Mutating a nanobody against a Mycobacteriales PEP-utilizing protein

The surface this nanobody covers on its target, a PEP-utilizing protein from Mycobacteriales, is made of two helical stretches with neighbouring loops and strands. It mixes aromatic and small residues with a few charged ones. All structures and binding outcomes here come from computed predictions of the interface, not from measurement.

Target sequence: MARRRAEQRRLAGIVPPTVFSGSWEPSPSSAAALAAGDTLRGVGVCGGRVRGRVRIVRPETIDDLQPGEILVAEVTDVGYTAAFCYAAAVVTELGGPMSHAAVVAREFGFPCVVDAQGATRFLPPGALVEVDGATGEIHVVELASEDGPALPGSDLSR

Starting nanobody: QVQLQESGGGLVQPGGSLRLSCAASGDTSNIVLMGWYRQSPGKQRELVATIFRSGSTLHVYSVKGRFTISRENAKNAWYLQMNSLKPEDTGVYYCHARRYGQALSWGQGTQVTVSS

Computed backbone of the complex, before any changes:
Amino acid sequence: MARRRAEQRRLAGIVPPTVFSGSWEPSPSSAAALAAGDTLRGVGVCGGRVRGRVRIVRPETIDDLQPGEILVAEVTDVGYTAAFCYAAAVVTELGGPMSHAAVVAREFGFPCVVDAQGATRFLPPGALVEVDGATGEIHVVELASEDGPALPGSDLSR
Amino acid sequence: QVQLQESGGGLVQPGGSLRLSCAASGDTSNIVLMGWYRQSPGKQRELVATIFRSGSTLHVYSVKGRFTISRENAKNAWYLQMNSLKPEDTGVYYCHARRYGQALSWGQGTQVTVSS
Repeated sequence: MARRRAEQRRLAGIVPPTVFSGSWEPSPSSAAALAAGDTLRGVGVCGGRVRGRVRIVRPETIDDLQPGEILVAEVTDVGYTAAFCYAAAVVTELGGPMSHAAVVAREFGFPCVVDAQGATRFLPPGALVEVDGATGEIHVVELASEDGPALPGSDLSR
Repeated sequence: QVQLQESGGGLVQPGGSLRLSCAASGDTSNIVLMGWYRQSPGKQRELVATIFRSGSTLHVYSVKGRFTISRENAKNAWYLQMNSLKPEDTGVYYCHARRYGQALSWGQGTQVTVSS
């Protein structure tokens, strides 16, 4: 699996697309949520690699976040401070290296990806994902199920 | 990889005090966030207090002025001093920690019951 080059030269103006399946694809998915094996990409702003269930959060549902979930939001502000203590990682659709989420991530120590365009639409709610805050990749490991497979207990890769 | 063990819960009358303790063992390197949350029966879990590696603290409004989080780095331990306890403080209290870039770690919980 080839390493992403986006981290090397942002000044070169070349950034991989935000959504791909194993390899770069020029036409991201239309309106459908990602499937297991798919990857969404943003800008990694606080390193670390963790797994957790996706929780799509809006301002009125911040309190629904459960401990250890992946907080996925359009943008964050000071109203999210308690949720950051609960989150295993944070993914935002907007923002950059100096955004609120990026700055807070360095103090709170959670892996953080910003500028993950479409994250609140493409990341399936309840799906197990792996967030890599160094590379900016969010990999869908498995979709949610009503009585689905146990989260751990298999030889996980990626 | 970090393991957390709580102690200090129990039954107390309204207005009383308790001190919860959390001890971390295993891989305790780079812990940047240490804290407590609680869950009352039939209610949502809530953050109670957090102390950061920098020494900064955060207490939620409902406990501000009554609860104080502190830490003892030499013992890899942090504490929640709970004063002026009220019946609504009843619940299971969990300590938690995060090592930089890692998943959250949680203790097993300790029961606090405030009733006359």

Numbering runs sequentially along each chain, not by an antibody scheme. On the target, the helices supply T81, A82, C85, Y86 and R106 to F108, the loops P67, A87, G109 and F110, and the strands C46 and V50. Every mutation is in the binder, and each variant is compared with the baseline, the best design so far.

1. Problem: In CDR3, R98 hydrogen-bonds to the backbone of target A87 and F108 and lies against G109 and F110, while Y100 rests on target C46, R106 and G109. What happens to binding if we go with R98G and Y100T?

Solution: Predicted binding gets much weaker, and no reliable pose emerges. Both large side chains go at once, so their effects cannot be separated here.

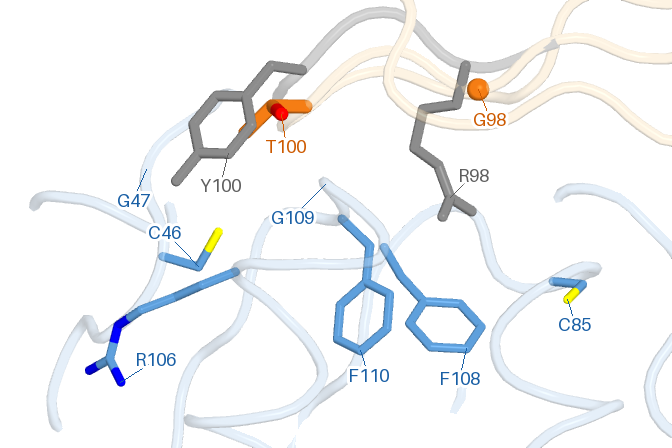
R98G and Y100T on the baseline pose near target C46, R106 and F108 to F110, with old side chains gray, new ones orange and target residues blue. Dashes in these pictures mark polar contacts in a single prediction; only those that persist from model to model count as bonds in the text.

2. Problem: What is the expected affinity change for R98W alone, which replaces the arginine bonded to the target's backbone?

Solution: A large decrease, with no dependable pose. Tryptophan offers bulk, but its rigid ring probably cannot reproduce arginine's hydrogen bonds.

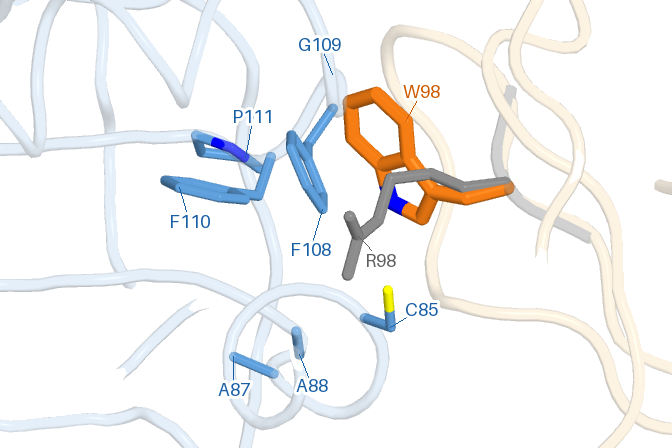
R98W on the baseline pose near target A87 and F108 to F110.

3. Problem: Y100 leans on target C46, R106 and G109, and A103, also in CDR3, grazes target V50. Would Y100M with A103P likely compromise the binder's hold?

Solution: Unlikely; the hold is predicted to tighten, and this becomes the baseline. M100 keeps R106 and G109 but gives up C46, while P103 settles against V50. Proline may add nonpolar contact and stiffen the loop, though either mutation could be responsible.

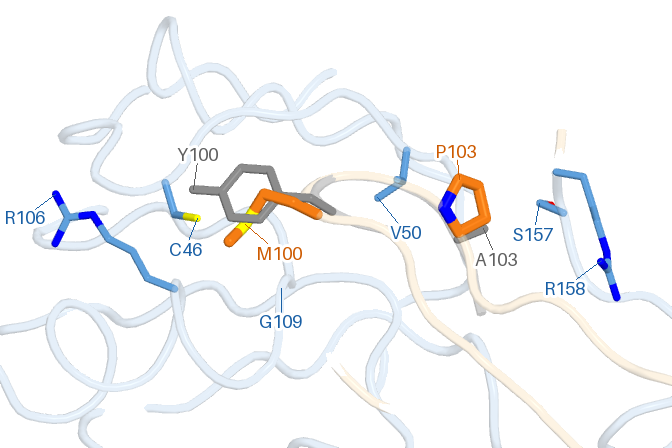
Y100M and A103P with target C46, V50, R106 and G109.

4. Problem: L58 in CDR2 only brushes target T81. Is this binder improved by L58N?

Solution: It appears not; predicted binding worsens greatly. The pose shifts, leaving N58 just touching target A82. Binder V32, T50 and F52 gain contacts, but F52 leaves target E107, and hydrogen bonds from L47 to target Y86 and from R98 to target F108 disappear. Leucine may help seat the binder on this helix.

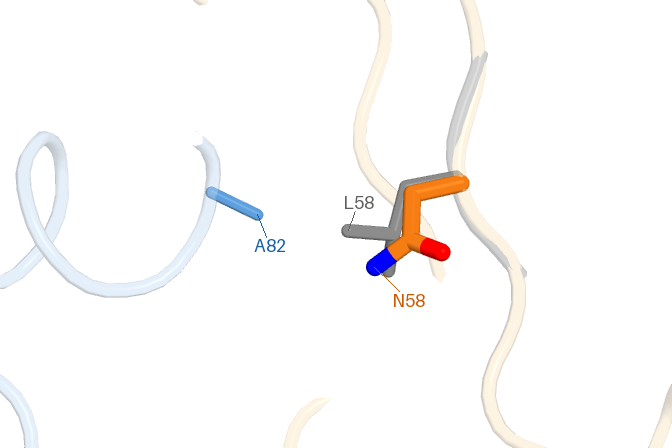
L58N beside target A82, with the old binder laid onto the new pose.

5. Problem: Is R98Q, at the position bonded to target A87 and F108, deleterious to binding?

Solution: Yes, severely so in the prediction, which finds no trustworthy pose. Glutamine can donate hydrogen bonds, but it is shorter and uncharged, and may fall short of those carbonyls.

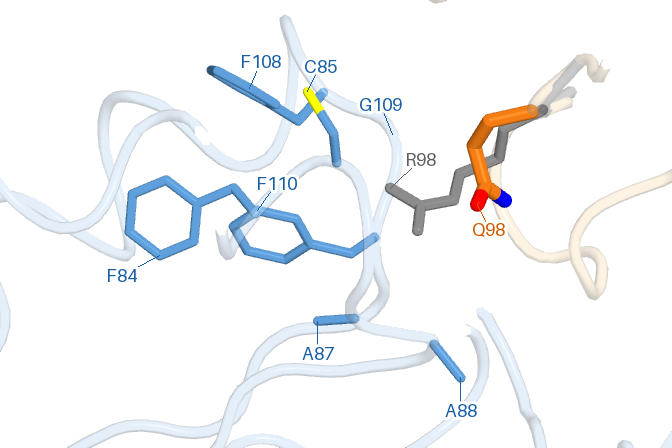
R98Q on the baseline pose near target C85, A87 and F108.

6. Problem: T50 in CDR2 sits against target C85. What happens to binding if we go with T50M?

Solution: Modelled binding gets weaker. M50 keeps C85 and also reaches target F108, so added contact is not enough. The longer side chain may crowd a space that suits threonine.

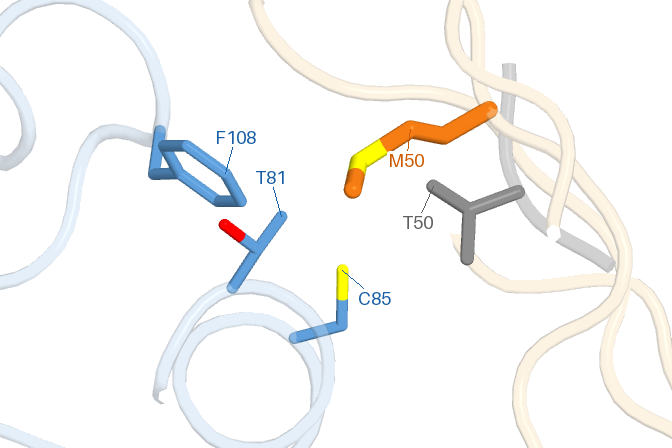
T50M with target T81, C85 and F108.

7. Problem: V32 in CDR1 skims target R106 to G109, and S54 in CDR2 skims target E107. What is the expected affinity change for V32N with S54Y?

Solution: A large decrease. Yet N32 hydrogen-bonds to the E107 backbone and meets F108 and G109, while Y54 remains marginal to E107. These contacts do not explain the loss, and neither mutation is tested alone.

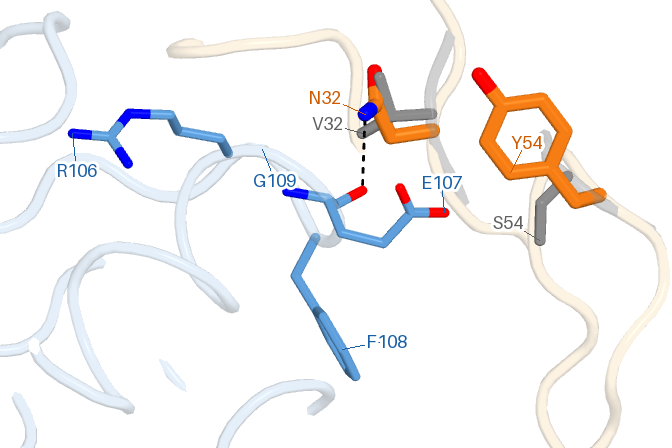
V32N and S54Y with target R106 to G109.

8. Problem: R98 lies along target G109 and F110 as well as bonding to nearby backbone. Would R98F likely compromise the hold?

Solution: Yes, it is predicted to weaken drastically, with no credible pose. Phenylalanine has no side-chain donor, and an aromatic ring seems unable to make up for that.

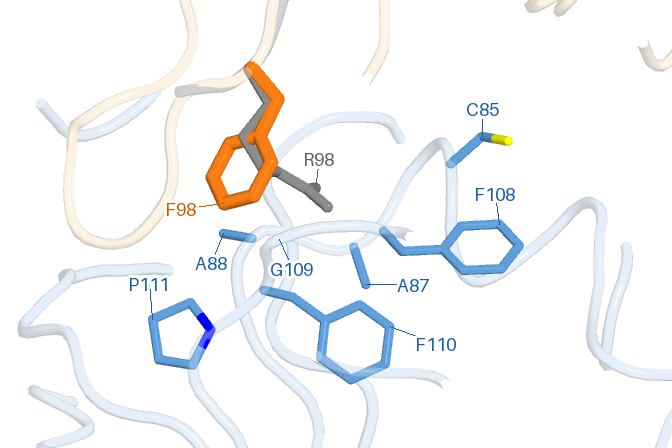
R98F on the baseline pose near target A87, F108 and F110.

9. Problem: Q102 in CDR3 makes only glancing contact with target V50 and G109. Is this binder improved by Q102L?

Solution: It appears so; predicted binding strengthens, and Q102L joins Y100M and A103P in the baseline. L102 touches the same residues just as lightly, so contacts do not explain the gain. A nonpolar side chain may simply suit the neighbourhood of V50.

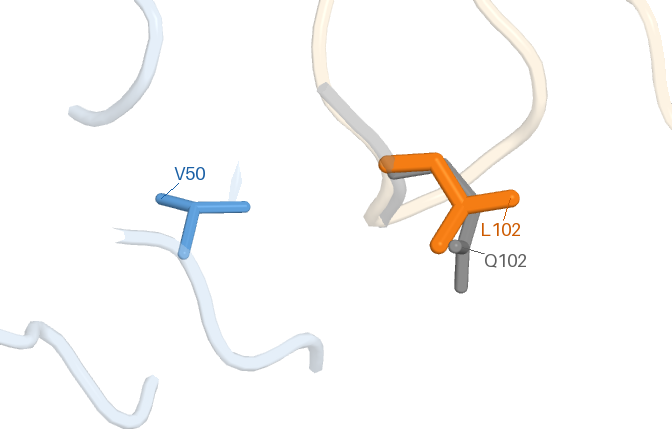
Q102L beside target V50.

10. Problem: In the baseline, L104 of CDR3 lightly touches target C85 and Y86. Is L104P deleterious to binding?

Solution: Yes, strongly deleterious as modelled. P104 also brushes target A87 and A88, and binder Y37 and H96 gain contact with C85. However, Y37 loses target P67, L47 stops pressing against Y86, and T50 loses C85. Proline's constrained backbone may reshape the base of CDR3 and unsettle the neighbouring framework.

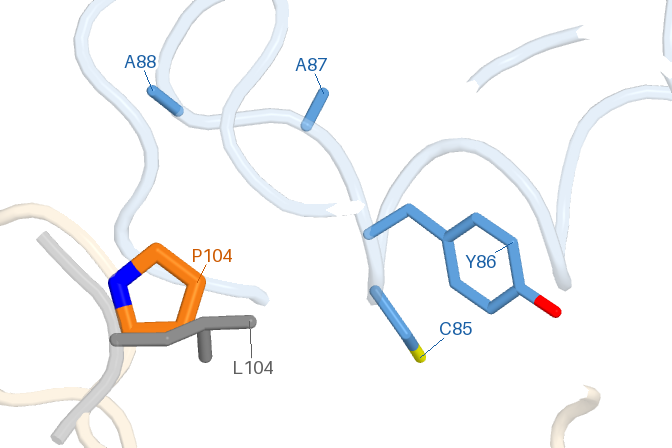
L104P with target C85 to A88.

11. Problem: L102 grazes target V50 and G109, and P103 rests on V50. What happens to binding if we go with L102S and P103A?

Solution: Predicted binding gets weaker. S102 keeps the faint contacts, while A103 pulls back to the edge of V50. This fits a preference for nonpolar bulk here, without showing which mutation matters more.

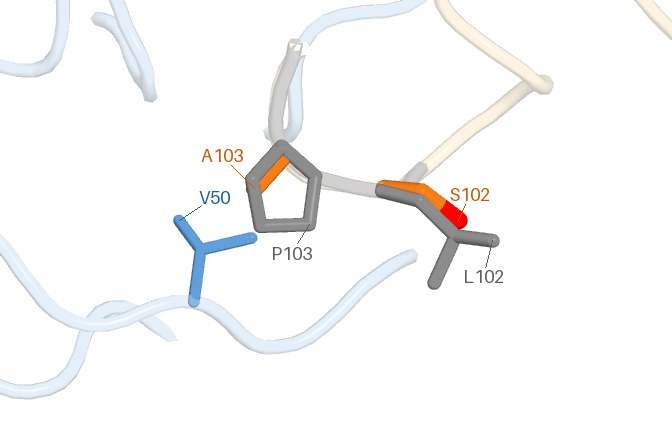
L102S and P103A beside target V50.

12. Problem: What is the expected affinity change for R98I, at the position that reaches the backbone of target A87 and F108?

Solution: A steep decrease, and the pose becomes uncertain. Short, branched isoleucine presumably leaves those carbonyls without a partner.

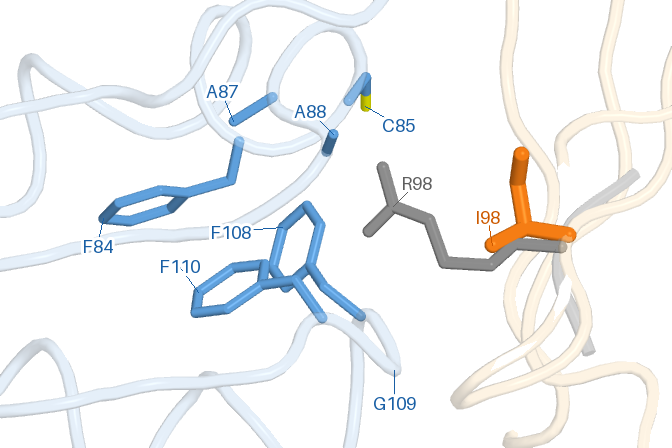
R98I on the baseline pose near target C85, A87 and F108.

13. Problem: Beside R98 and its bonds to the target's backbone, R99 just grazes target G109. Would R98K with R99K likely compromise the hold?

Solution: Yes, the modelled hold weakens sharply, and no reliable pose is found. Both charges are kept, so charge alone seems insufficient. Lysine lacks arginine's flat, multi-donor guanidinium group, although R99K may share the blame.

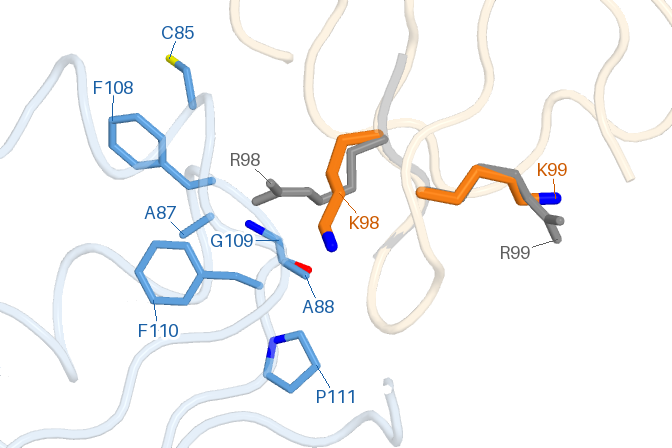
R98K and R99K on the baseline pose near target A87 and F108 to F110.

14. Problem: L33 in CDR1 lies against target F108, and S56 in CDR2 is at the fringe of target E107. Is this binder improved by L33D with S56A?

Solution: It appears not; computed binding is far worse, with no convincing pose. Putting a carboxylate against a phenylalanine ring is the likelier cause, but the pair does not isolate it.

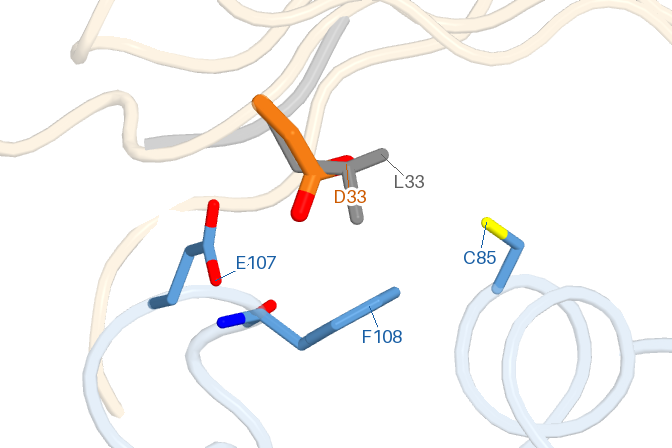
L33D on the baseline pose near target C85, E107 and F108.

15. Problem: V32 brushes target E107 to G109, and G101 in CDR3 makes a backbone-to-backbone hydrogen bond with target G109. Is V32L with G101F deleterious to binding?

Solution: Yes, it is predicted to be highly deleterious, leaving the pose unresolved. Glycine probably lets the backbones approach closely where a ring would not fit, though V32L may contribute.

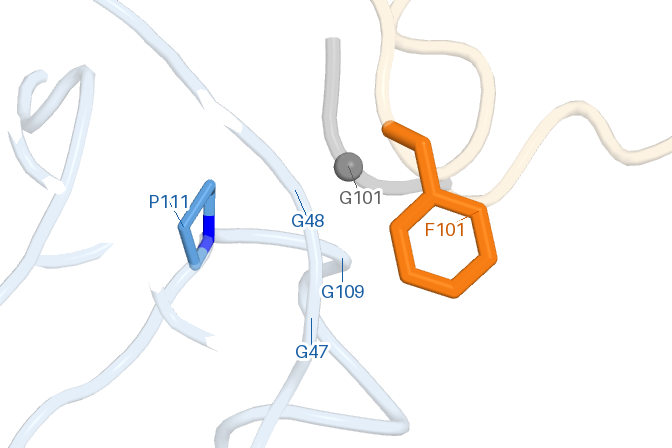
G101F on the baseline pose near target G47, G48, G109 and P111.

16. Problem: What happens to binding if we go with R98S, replacing the side chain that links target A87 and F108?

Solution: Predicted binding gets far weaker, without a dependable pose. Serine's hydroxyl is probably much too close to its own backbone to make that link.

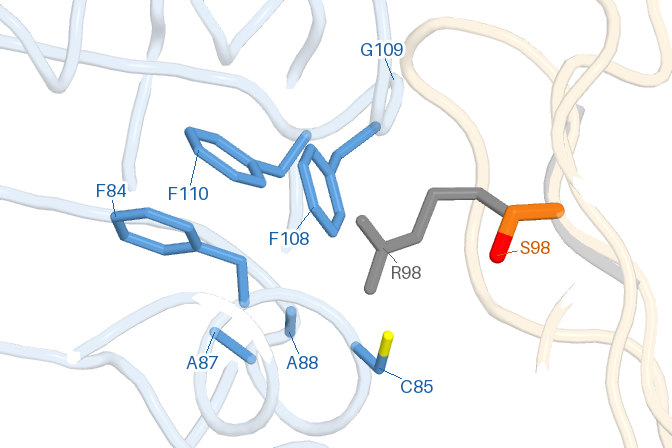
R98S on the baseline pose near target A87, F108 and F110.

17. Problem: R99 has only a faint contact with target G109. What is the expected affinity change for R99H?

Solution: A decrease. H99 grazes G109 too, but neighbouring R98 loses its contact with target F110. R99 may therefore help by positioning the loop.

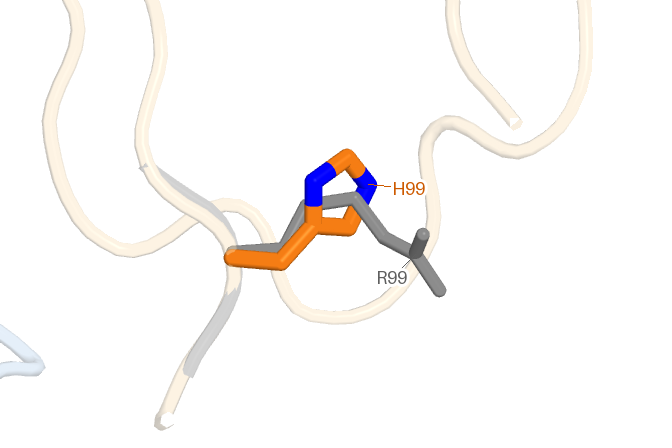
R99H, with no target residue close enough to be drawn.

18. Problem: S56 lies just within reach of target E107. Would S56D likely compromise the hold?

Solution: Unlikely; the predicted hold stays about the same, and the baseline is kept. D56 brings a negative charge close to that of E107, but water may screen the repulsion at this edge.

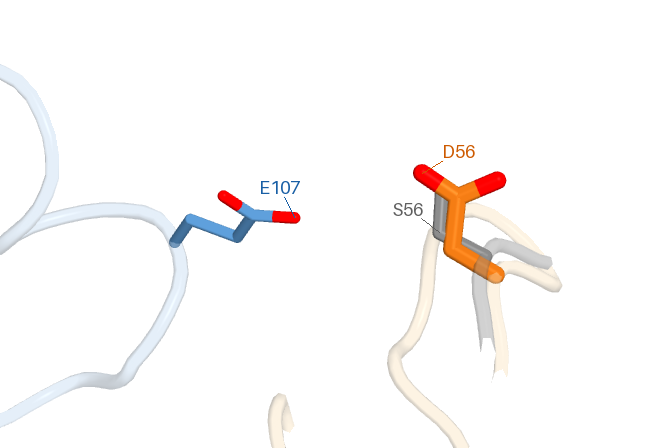
S56D beside target E107.

The best design overall is variant 9, carrying Y100M, Q102L and A103P. Its modelled interface is confident, and it is predicted to bind far better than the start.

Final nanobody: QVQLQESGGGLVQPGGSLRLSCAASGDTSNIVLMGWYRQSPGKQRELVATIFRSGSTLHVYSVKGRFTISRENAKNAWYLQMNSLKPEDTGVYYCHARRMGLPLSWGQGTQVTVSS

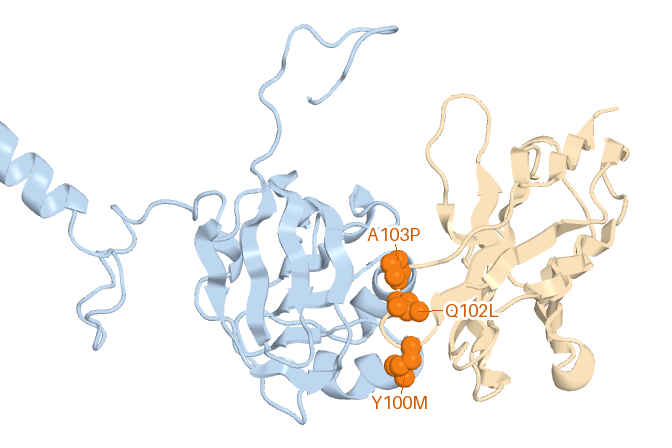
The whole final complex, with the target pale blue, the binder pale orange and side chains that differ from the start as orange spheres.

The predictions favor arginine at binder position 98, bonded to the backbone of target A87 and F108; every variant replacing it loses a reliable pose. They also favor keeping R99 and, on evidence from paired mutations, G101 against target G109 and nonpolar L33 against target F108. Near target V50 they favor leucine at 102 and proline at 103, accompanied by M100 against target R106 and G109.

The target's T81 to Y86 stretch is met by binder L58, a compact T50, and framework residues L47 and Y37. Binder F52 covers target E107 and F108, W106 and Y37 cover target P67, and Q44 hydrogen-bonds to target Q66. Of these, only positions 50 and 58 are tested by mutation.

The predictions argue against methionine at binder position 50, asparagine at 58 and proline at 104, and less certainly against a negative charge at 33 or bulk at 101. Position 56 tolerates aspartate. Extra contacts alone do not ensure better predicted binding, and lightly touching residues can still matter.